# Side-chain replacements in a minibinder against a bis(5'-nucleosyl)-tetraphosphatase

The target was the asymmetrical bis(5'-nucleosyl)-tetraphosphatase from Chlamydiota, represented by this sequence: MRHIKDPKLRQDESFGVIPFSKARGKWEVFLIQHNRSGYWGFPKGHAEADETPQEAAFRELKEETNLELIQLIKKDPMMEQYTFMMDGERVYKRVFYFIAEVGGEVKLQTEEIHDGKWIPLPEATVQVTHQEGKSLLAQAKKMLPKC

The starting design was a 73-residue minibinder: QNPNLTPKEQFLVDVEAAMREARELGDEGFLAEAEAIHDFFLRDVADKGTPRNVEYLFDMLADIEKYHAKLRQ

The predicted pose of the binder on its target:
Amino acid sequence: MRHIKDPKLRQDESFGVIPFSKARGKWEVFLIQHNRSGYWGFPKGHAEADETPQEAAFRELKEETNLELIQLIKKDPMMEQYTFMMDGERVYKRVFYFIAEVGGEVKLQTEEIHDGKWIPLPEATVQVTHQEGKSLLAQAKKMLPKC
Amino acid sequence: QNPNLTPKEQFLVDVEAAMREARELGDEGFLAEAEAIHDFFLRDVADKGTPRNVEYLFDMLADIEKYHAKLRQ
Repeated sequence: MRHIKDPKLRQDESFGVIPFSKARGKWEVFLIQHNRSGYWGFPKGHAEADETPQEAAFRELKEETNLELIQLIKKDPMMEQYTFMMDGERVYKRVFYFIAEVGGEVKLQTEEIHDGKWIPLPEATVQVTHQEGKSLLAQAKKMLPKC
Repeated sequence: QNPNLTPKEQFLVDVEAAMREARELGDEGFLAEAEAIHDFFLRDVADKGTPRNVEYLFDMLADIEKYHAKLRQ
């Protein structure tokens, strides 16, 4: 746990995927719900030693959902950033999301993931728990090619 | 998971279990991390907390559980 023991300056980065599919004829996004919080968002996690951001993001996608990259929708990831107070200090969290078409059969990693759903785009933003994730999804869906 | 527990109650059970496991293994690093998470929960989250505090804390526990499980393999 990289920075929990040094509370003075807290910066933390994670890497994930906003995973889209058109396999059912219209664009849908895959959202996950975490066991403990019940919060809905996108698959993400920390990089392991020697991983690039993209390698970390798609490893986490595979581990949490069994889904795999078909193609990137844009070259560079999008970022959400937020802060919160912990132990009297401000934590600066950044999450970099690759925007991707993905495929495969969903198999959730149930020790961490309570539920996962393919959600059609018109309904998807309301399902995302945090406003930063809602904002990212709204931007990302504008980049999708037409079916 | 015990479906009769709230998320915070289940978290407390889980972090206490992580501390016990770390002690049984003699893993001082794991214990220190689990204790820090436990202290953060008690101080900032148990009676109060923002959605982001709660999410960050739960993710921290999940991360140390995975990391230390991998080290034992």

All structures, and all effects of changing the sequence, were computed rather than measured.

The site combined aromatic and nonpolar target residues (Tyr39, Tyr82, Phe84 and Met86) with polar and charged ones, including Arg36, Lys44, Asp87, His130 and Glu132. The binder met it mainly through helix 3, with smaller contacts from helices 1 and 2. Each variant was made from, and compared with, the best sequence up to that point, called the working design.

## 1. Glu33 to Asp

Glu33, in binder helix 2, had no persistent contact with the target. Shortening it to Asp was predicted to improve binding, and the replacement was kept. Asp33 also lacked a steady partner, but elsewhere binder Pro7, Phe40 and Asp44 gained contacts with target Tyr39, Asp87 and Met86, respectively. The benefit may have come indirectly, through a small adjustment in how the binder sat.

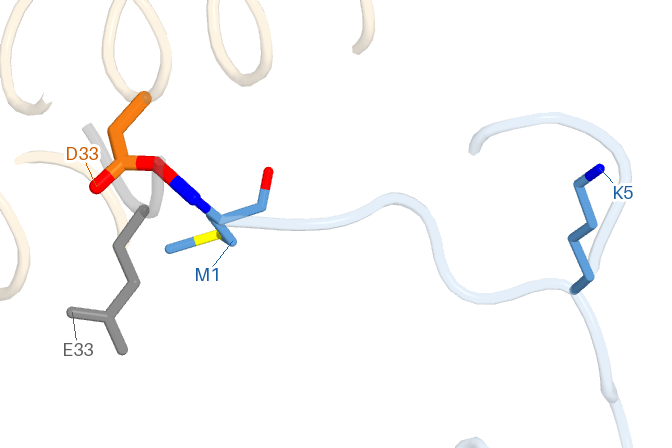
Binder Glu33 (gray) to Asp (orange), with target Met1 and Lys5 in blue. Dashes in these pictures mark polar contacts in a single prediction; only those that persist from model to model count as bonds in the text.

## 2. Arg43 to Tyr

Binder Arg43, also in helix 2, formed a salt bridge with target Asp87. Predicted affinity was higher with Tyr, which joined Asp33 in the working design. The new ring made no lasting target contact, and binder Leu57 lost its contact with target Met86. These losses did not explain the gain, although they suggested that the salt bridge was dispensable.

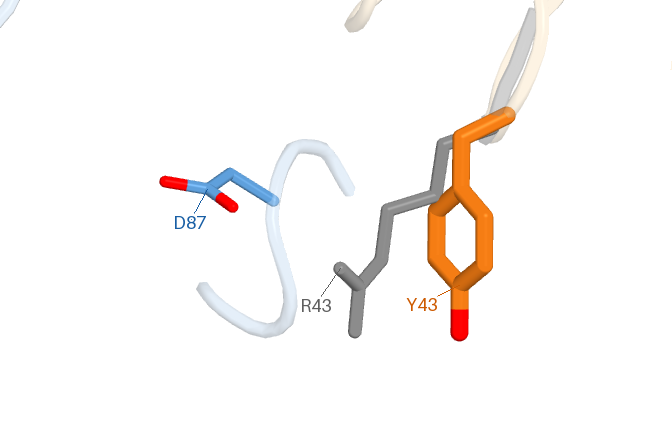
Binder Arg43 to Tyr, with target Asp87.

## 3. Tyr67 to Pro

Tyr67 lay late in binder helix 3, without a regular partner on the target. Pro was predicted to be deleterious and was not kept. It made no steady contact either. Because proline lacks the amide hydrogen needed for helical hydrogen bonding, it may have disturbed the main interface helix.

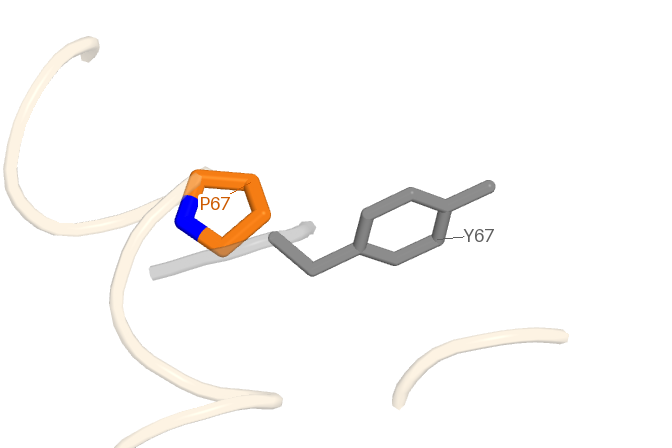
Binder Tyr67 to Pro, with the old binder laid onto the new pose and no target residue near enough to draw.

## 4. Arg52 to Val and Met60 to Trp

In binder helix 3, Arg52 formed salt bridges with target Glu80 and Glu132 and lay against Tyr82 and His130, while binder Met60 touched target Met86. Together, the replacements were predicted to impair binding severely and were dropped. The variant could not be placed reliably on the target. Lost charge pairing and crowding by the indole were both plausible causes, but could not be separated.

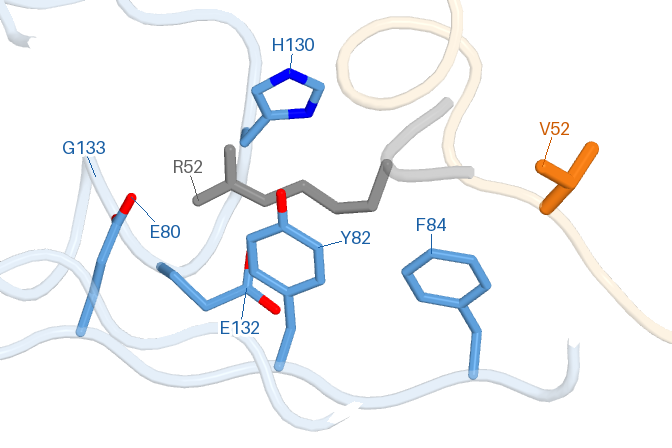
Binder Arg52 to Val, laid onto the earlier pose, with target Glu80, Tyr82, His130 and Glu132.

## 5. Glu55 to Gln

Glu55, in binder helix 3, rested against target Tyr39 and His130 and hydrogen-bonded to the latter. Predicted affinity was lower with Gln, so Glu stayed. The amide kept the Tyr39 contact but lost His130, while binder Asp63 gained a hydrogen bond to target His46. Since Gln and Glu are nearly the same size, the carboxylate probably suited the His130 neighborhood better.

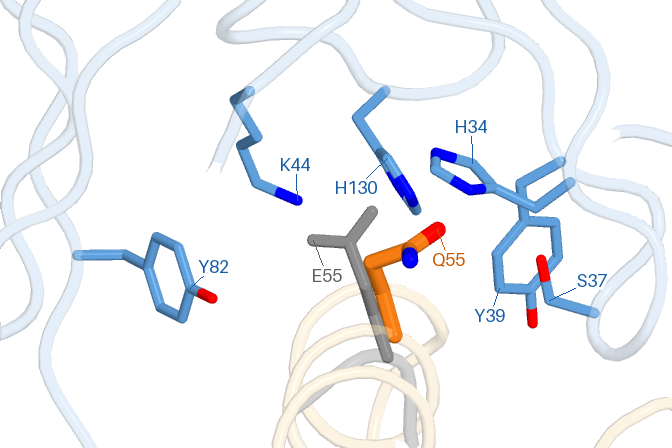
Binder Glu55 to Gln, with target Tyr39, Lys44 and His130 among its neighbors.

## 6. Asp63 to Met

In the working design, Asp63 of helix 3 only grazed target His46. Met was predicted to impair binding and was set aside. Its contact with the histidine was just as marginal, so the contacts offered no clear explanation.

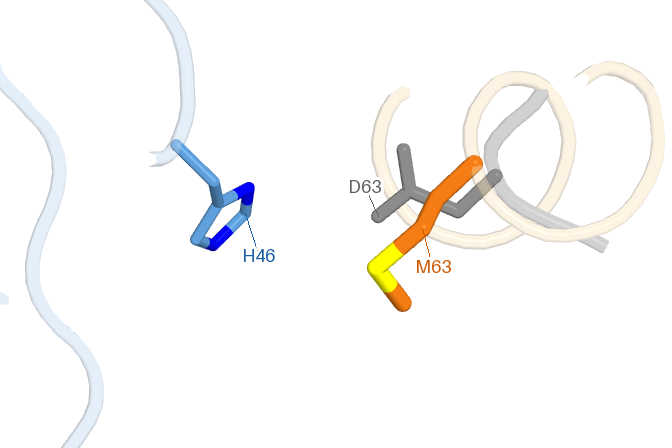
Binder Asp63 to Met, beside target His46.

## 7. Glu55 to Lys

This replacement reversed the charge of binder Glu55, the neighbor of target Tyr39 and hydrogen-bond partner of target His130. Predicted affinity was far lower, and the working design stood. No dependable binding arrangement emerged. Lys could not accept a hydrogen bond as a carboxylate does, and may also have been repelled by nearby target Lys44.

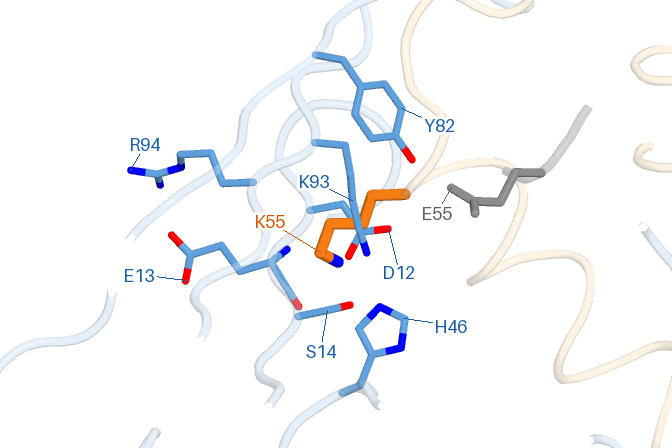
Binder Glu55 to Lys, laid onto the earlier pose, with target Asp12, His46, Tyr82 and Lys93.

## 8. Phe40 to Arg and Tyr67 to His

Phe40, in binder helix 2, lay against target Met86 and Asp87, whereas binder Tyr67 had no steady partner. The pair of replacements was predicted to be deleterious and was not carried forward.

Arg40 kept both contacts and added a salt bridge to target Asp87, while His67 remained unengaged. The binder shifted, gaining contacts with target Arg36, Phe84 and Met85 but losing others, including the bridge from its Arg52 to target Glu80. The rearrangement may have cost more than the new ion pair supplied, though neither replacement was isolated.

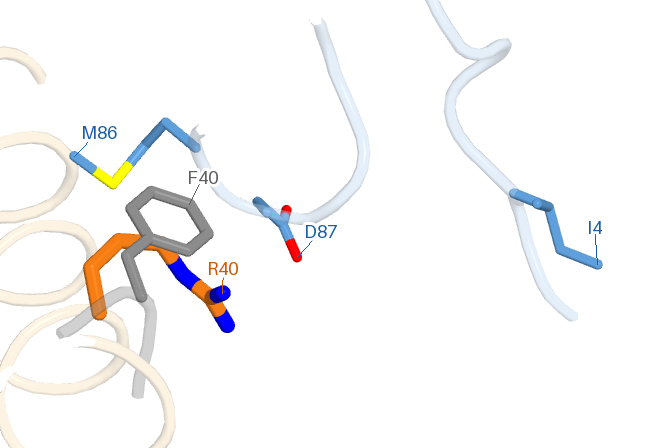
Binder Phe40 to Arg, with target Ile4, Met86 and Asp87.

## 9. Glu55 to Tyr

Binder Glu55, in contact with target Tyr39 and His130, was exchanged for an aromatic residue. Tyr was predicted to impair binding greatly and was rejected. The modelled complex was too uncertain to assign contacts. A bulky, neutral ring probably could not reproduce the fit of the carboxylate beside the histidine.

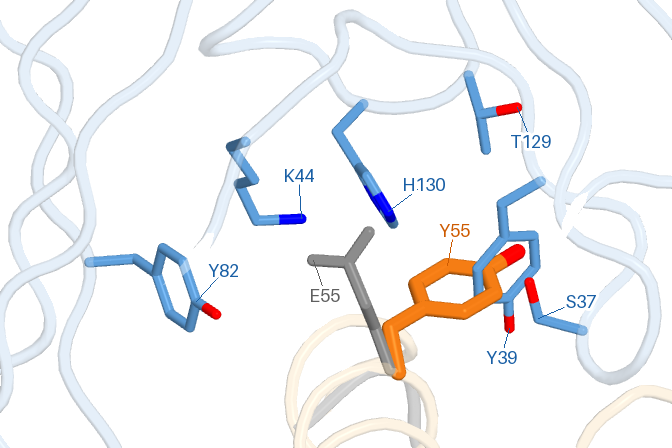
Binder Glu55 to Tyr, laid onto the earlier pose, with target Tyr39, Lys44, Tyr82 and His130.

## 10. Asp63 to Ala

Binder Asp63, at the edge of contact with target His46, was trimmed to Ala. Predicted affinity was lower, and Asp was retained. Ala had no consistent target contact. As both a long and a short nonpolar residue had fared worse, a weak polar attraction to the histidine may have mattered, although the contact evidence was thin.

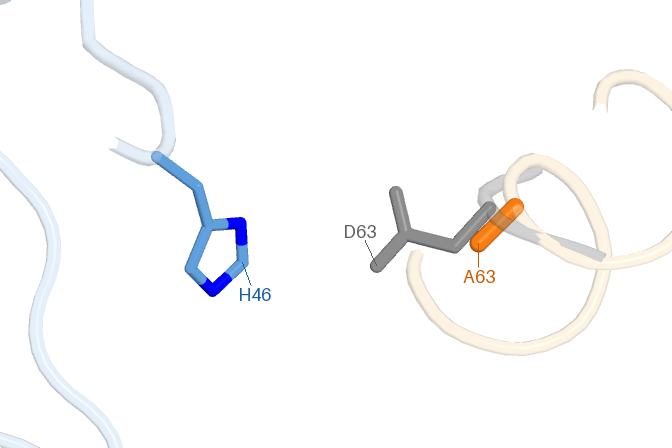
Binder Asp63 to Ala, with target His46.

## 11. Pro51 to Leu

Pro51 sat early in binder helix 3, against target Tyr39. Leu was predicted to be strongly deleterious and was discarded. It reached both Tyr39 and His130 of the target, and binder Leu57 regained target Met86. However, binder Glu55 lost its packing against His130, and binder Tyr56 lost its hydrogen bond to target Asp12 and its contact with Lys93. The larger side chain seemed to gain contact at its neighbors' expense.

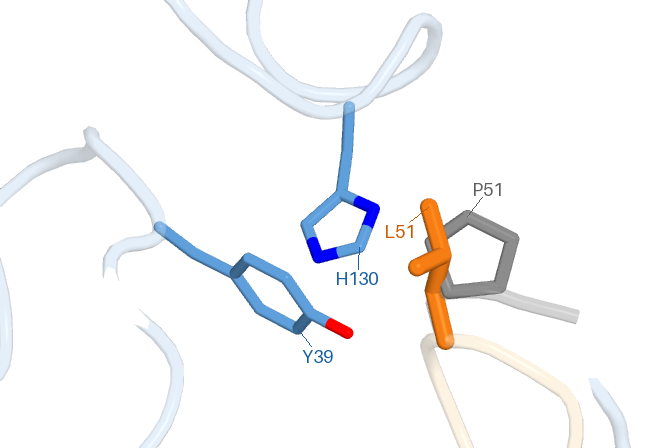
Binder Pro51 to Leu, with target Tyr39 and His130.

## 12. Phe58 to Trp

The ring of Phe58, in binder helix 3, lay on the target loop residues Arg36 and Ser37. With Trp, predicted affinity was much lower, so Phe remained. The indole touched the same two residues. Binder Asp63 gained a hydrogen bond to target His46, and binder Pro7 parted from target Tyr39. The larger ring may have fitted less well, but these modest changes hardly explained so large a loss.

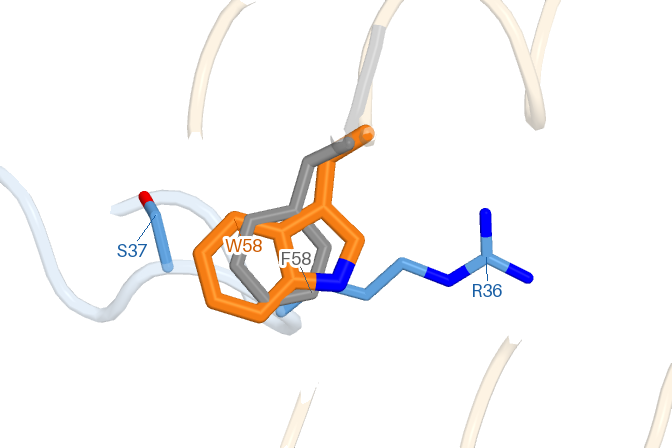
Binder Phe58 to Trp, with target Arg36 and Ser37.

## 13. Phe58 to Gln

Here a flexible, polar side chain replaced the binder ring that met target Arg36 and Ser37. Gln was predicted to impair binding severely and was not adopted. The binder's position became uncertain. Taken with the Trp result, this suggested that the loop favored a flat, nonpolar face of about phenyl size.

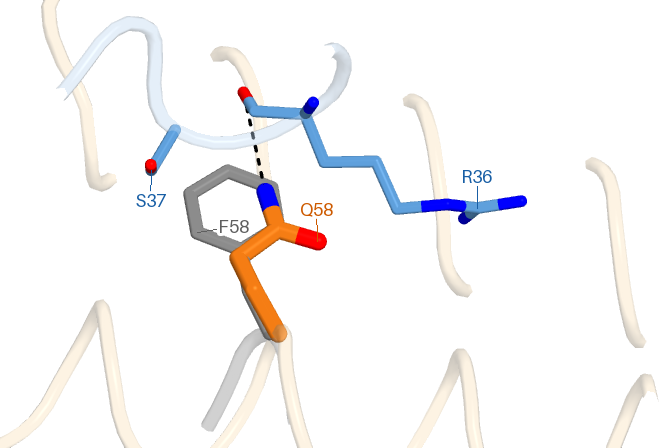
Binder Phe58 to Gln, with target Arg36 and Ser37.

## 14. Arg52 to Ala

Binder Arg52 bridged target Glu80 and Glu132 and touched Tyr82 and His130. Cutting it back to Ala gave far lower predicted affinity, and Arg was kept. Ala still touched both target rings but could form neither salt bridge. Binder Val54 gained target Tyr39 and binder Glu55 paired with target Lys44, while binder Asp44 lost its hydrogen bond to the backbone of target Asp87. The loss, despite continued ring contacts, pointed to charge pairing as the arginine's main contribution.

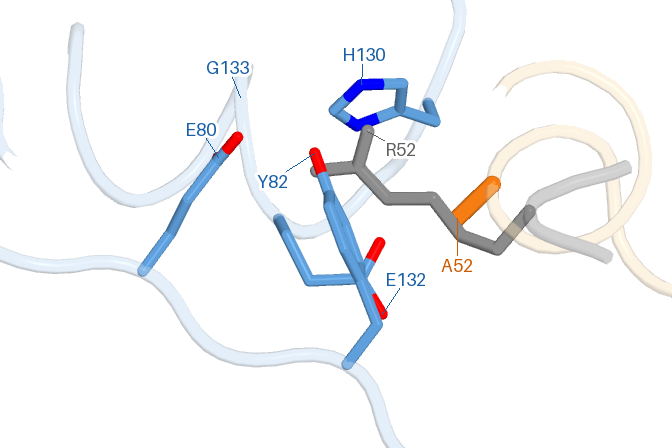
Binder Arg52 to Ala, with target Glu80, Tyr82, His130 and Glu132.

## 15. Phe58 to Asp and Leu61 to Gln

Binder Phe58 covered target Arg36 and Ser37, and binder Leu61, a helical turn away, just brushed Arg36. Making both polar was predicted to be highly deleterious, and neither change was kept. No reliable docking was obtained. An acid might have paired with the arginine, but losing nonpolar surface apparently mattered more. The share due to each replacement was unknown.

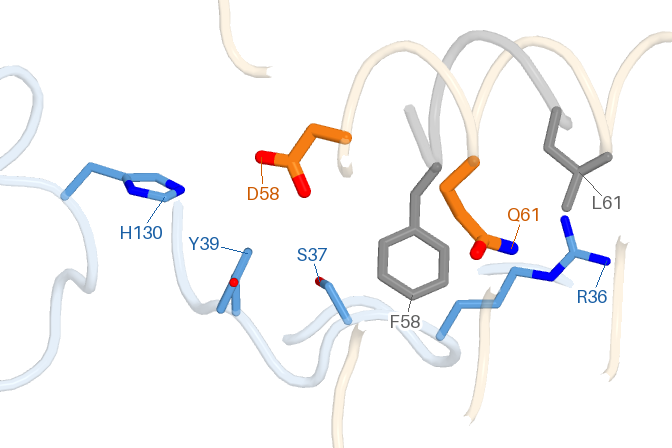
Binder Phe58 to Asp and Leu61 to Gln, laid onto the earlier pose, with target Arg36, Ser37, Tyr39 and His130.

## 16. Arg52 to Glu and Tyr56 to Ile

Binder Arg52 paired with target Glu80 and Glu132. One turn along, binder Tyr56 hydrogen-bonded to target Asp12 and nestled among target Phe84, Met86, Val91 and Lys93. Predicted affinity was far lower for the double variant, which was dropped. Its placement was unresolved. Glu would have faced two acids, and Ile lacked both ring and hydroxyl, so either replacement could have been responsible.

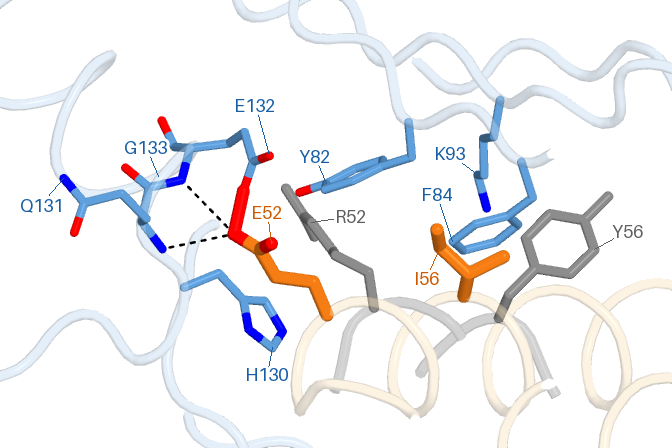
Binder Arg52 to Glu and Tyr56 to Ile, with target Tyr82, Phe84, Lys93, His130 and Glu132.

## 17. Arg52 to Thr

Binder Arg52, the partner of target Glu80 and Glu132, was replaced by a small polar residue. Thr was predicted to impair binding greatly, leaving the working design unchanged. No trustworthy complex resulted. As with Ala, the likely deficit was the length and positive charge needed to engage both glutamates.

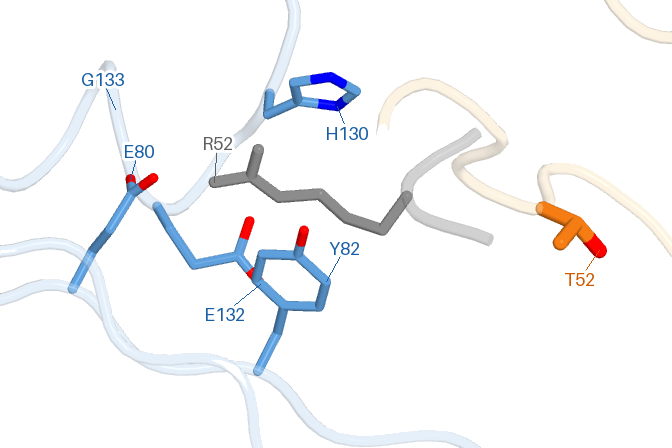
Binder Arg52 to Thr, laid onto the earlier pose, with target Glu80, Tyr82, His130 and Glu132.

## 18. Glu55 to Asp and Ile64 to Val

Binder Glu55 engaged target Tyr39 and His130, while Ile64, further along the same helix, had no stable target contact. Shortening both was predicted to be strongly deleterious, and the variant was rejected. Asp55 nevertheless kept both contacts and the hydrogen bond, and Val64 remained unengaged, so the contacts did not explain the result. Strain from the shorter acid or poorer packing within the binder was possible.

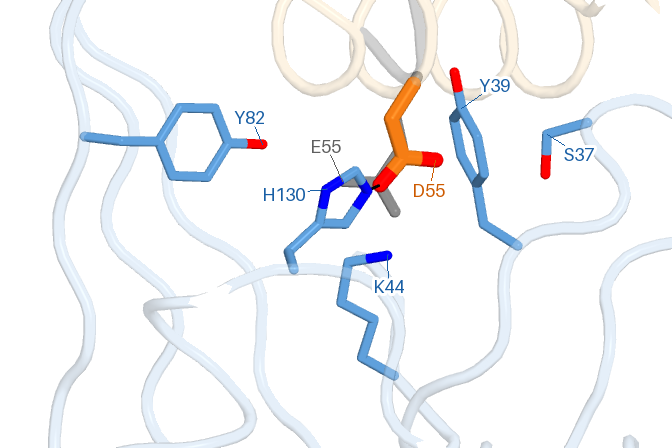
Binder Glu55 to Asp, with target Tyr39, Lys44, Tyr82 and His130.

## 19. Gln1 to Phe and Asn53 to Glu

Gln1, at the binder's N terminus, skimmed the target from Asn35 to Gly38, and Asn53 in binder helix 3 touched target Phe84. The two replacements were predicted to improve binding, and both entered the working design.

Phe1 settled against target Gln33, Asn35, Ser37, Gly38 and His114, with backbone hydrogen bonds to Asn35. Glu53 kept the Phe84 contact, and binder Asp44 lost its bond to the backbone of target Asp87. The enlarged terminal contact was a plausible source of the gain, but neither replacement was tested alone.

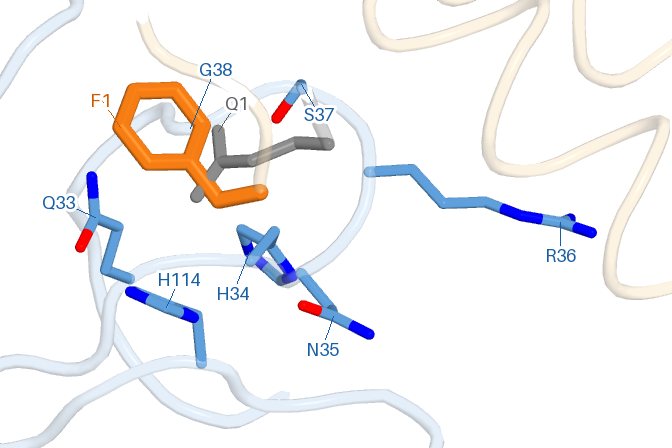
Binder Gln1 to Phe, with target Gln33, Asn35, Ser37, Gly38 and His114.

## The final design and the preferences of the site

Variant 19 was the best overall, with predicted affinity far higher than that of the start. It carried Phe1, Asp33, Tyr43 and Glu53, and in this complex binder Asp33 also hydrogen-bonded to target His3.

Final sequence: FNPNLTPKEQFLVDVEAAMREARELGDEGFLADAEAIHDFFLYDVADKGTPREVEYLFDMLADIEKYHAKLRQ

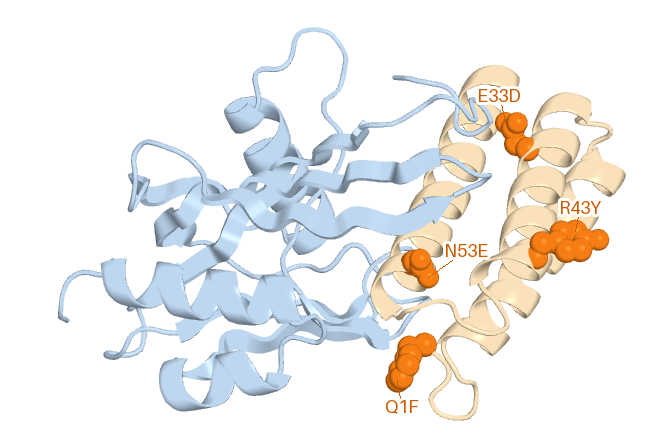
The final complex, with the target pale blue, the binder pale orange and the side chains that differ from the start as orange spheres.

The predictions favored a closely matched face on binder helix 3. This meant a compact Pro51 against target Tyr39, a long, cationic Arg52 reaching target Glu80 and Glu132, the Glu55 carboxylate beside target His130, and a phenyl ring at position 58 over target Arg36 and Ser37. Binder Tyr56 made extensive contacts, although it was never replaced alone. Binder Asp14 and Glu65 paired with target Arg36, binder Asp59 with target Lys44, and binder Lys66 with target Glu112, but these positions were untested.

Around that core, the predictions favored Asp at binder positions 33 and 63, Tyr at 43, and Phe1 together with Glu53. They disfavored removing or reversing the charges at 52 and 55, enlarging the residues at 51 or 58, making 58 polar, and placing proline late in helix 3. An added contact or salt bridge was not enough to raise predicted affinity when the fit of the core residues was disturbed.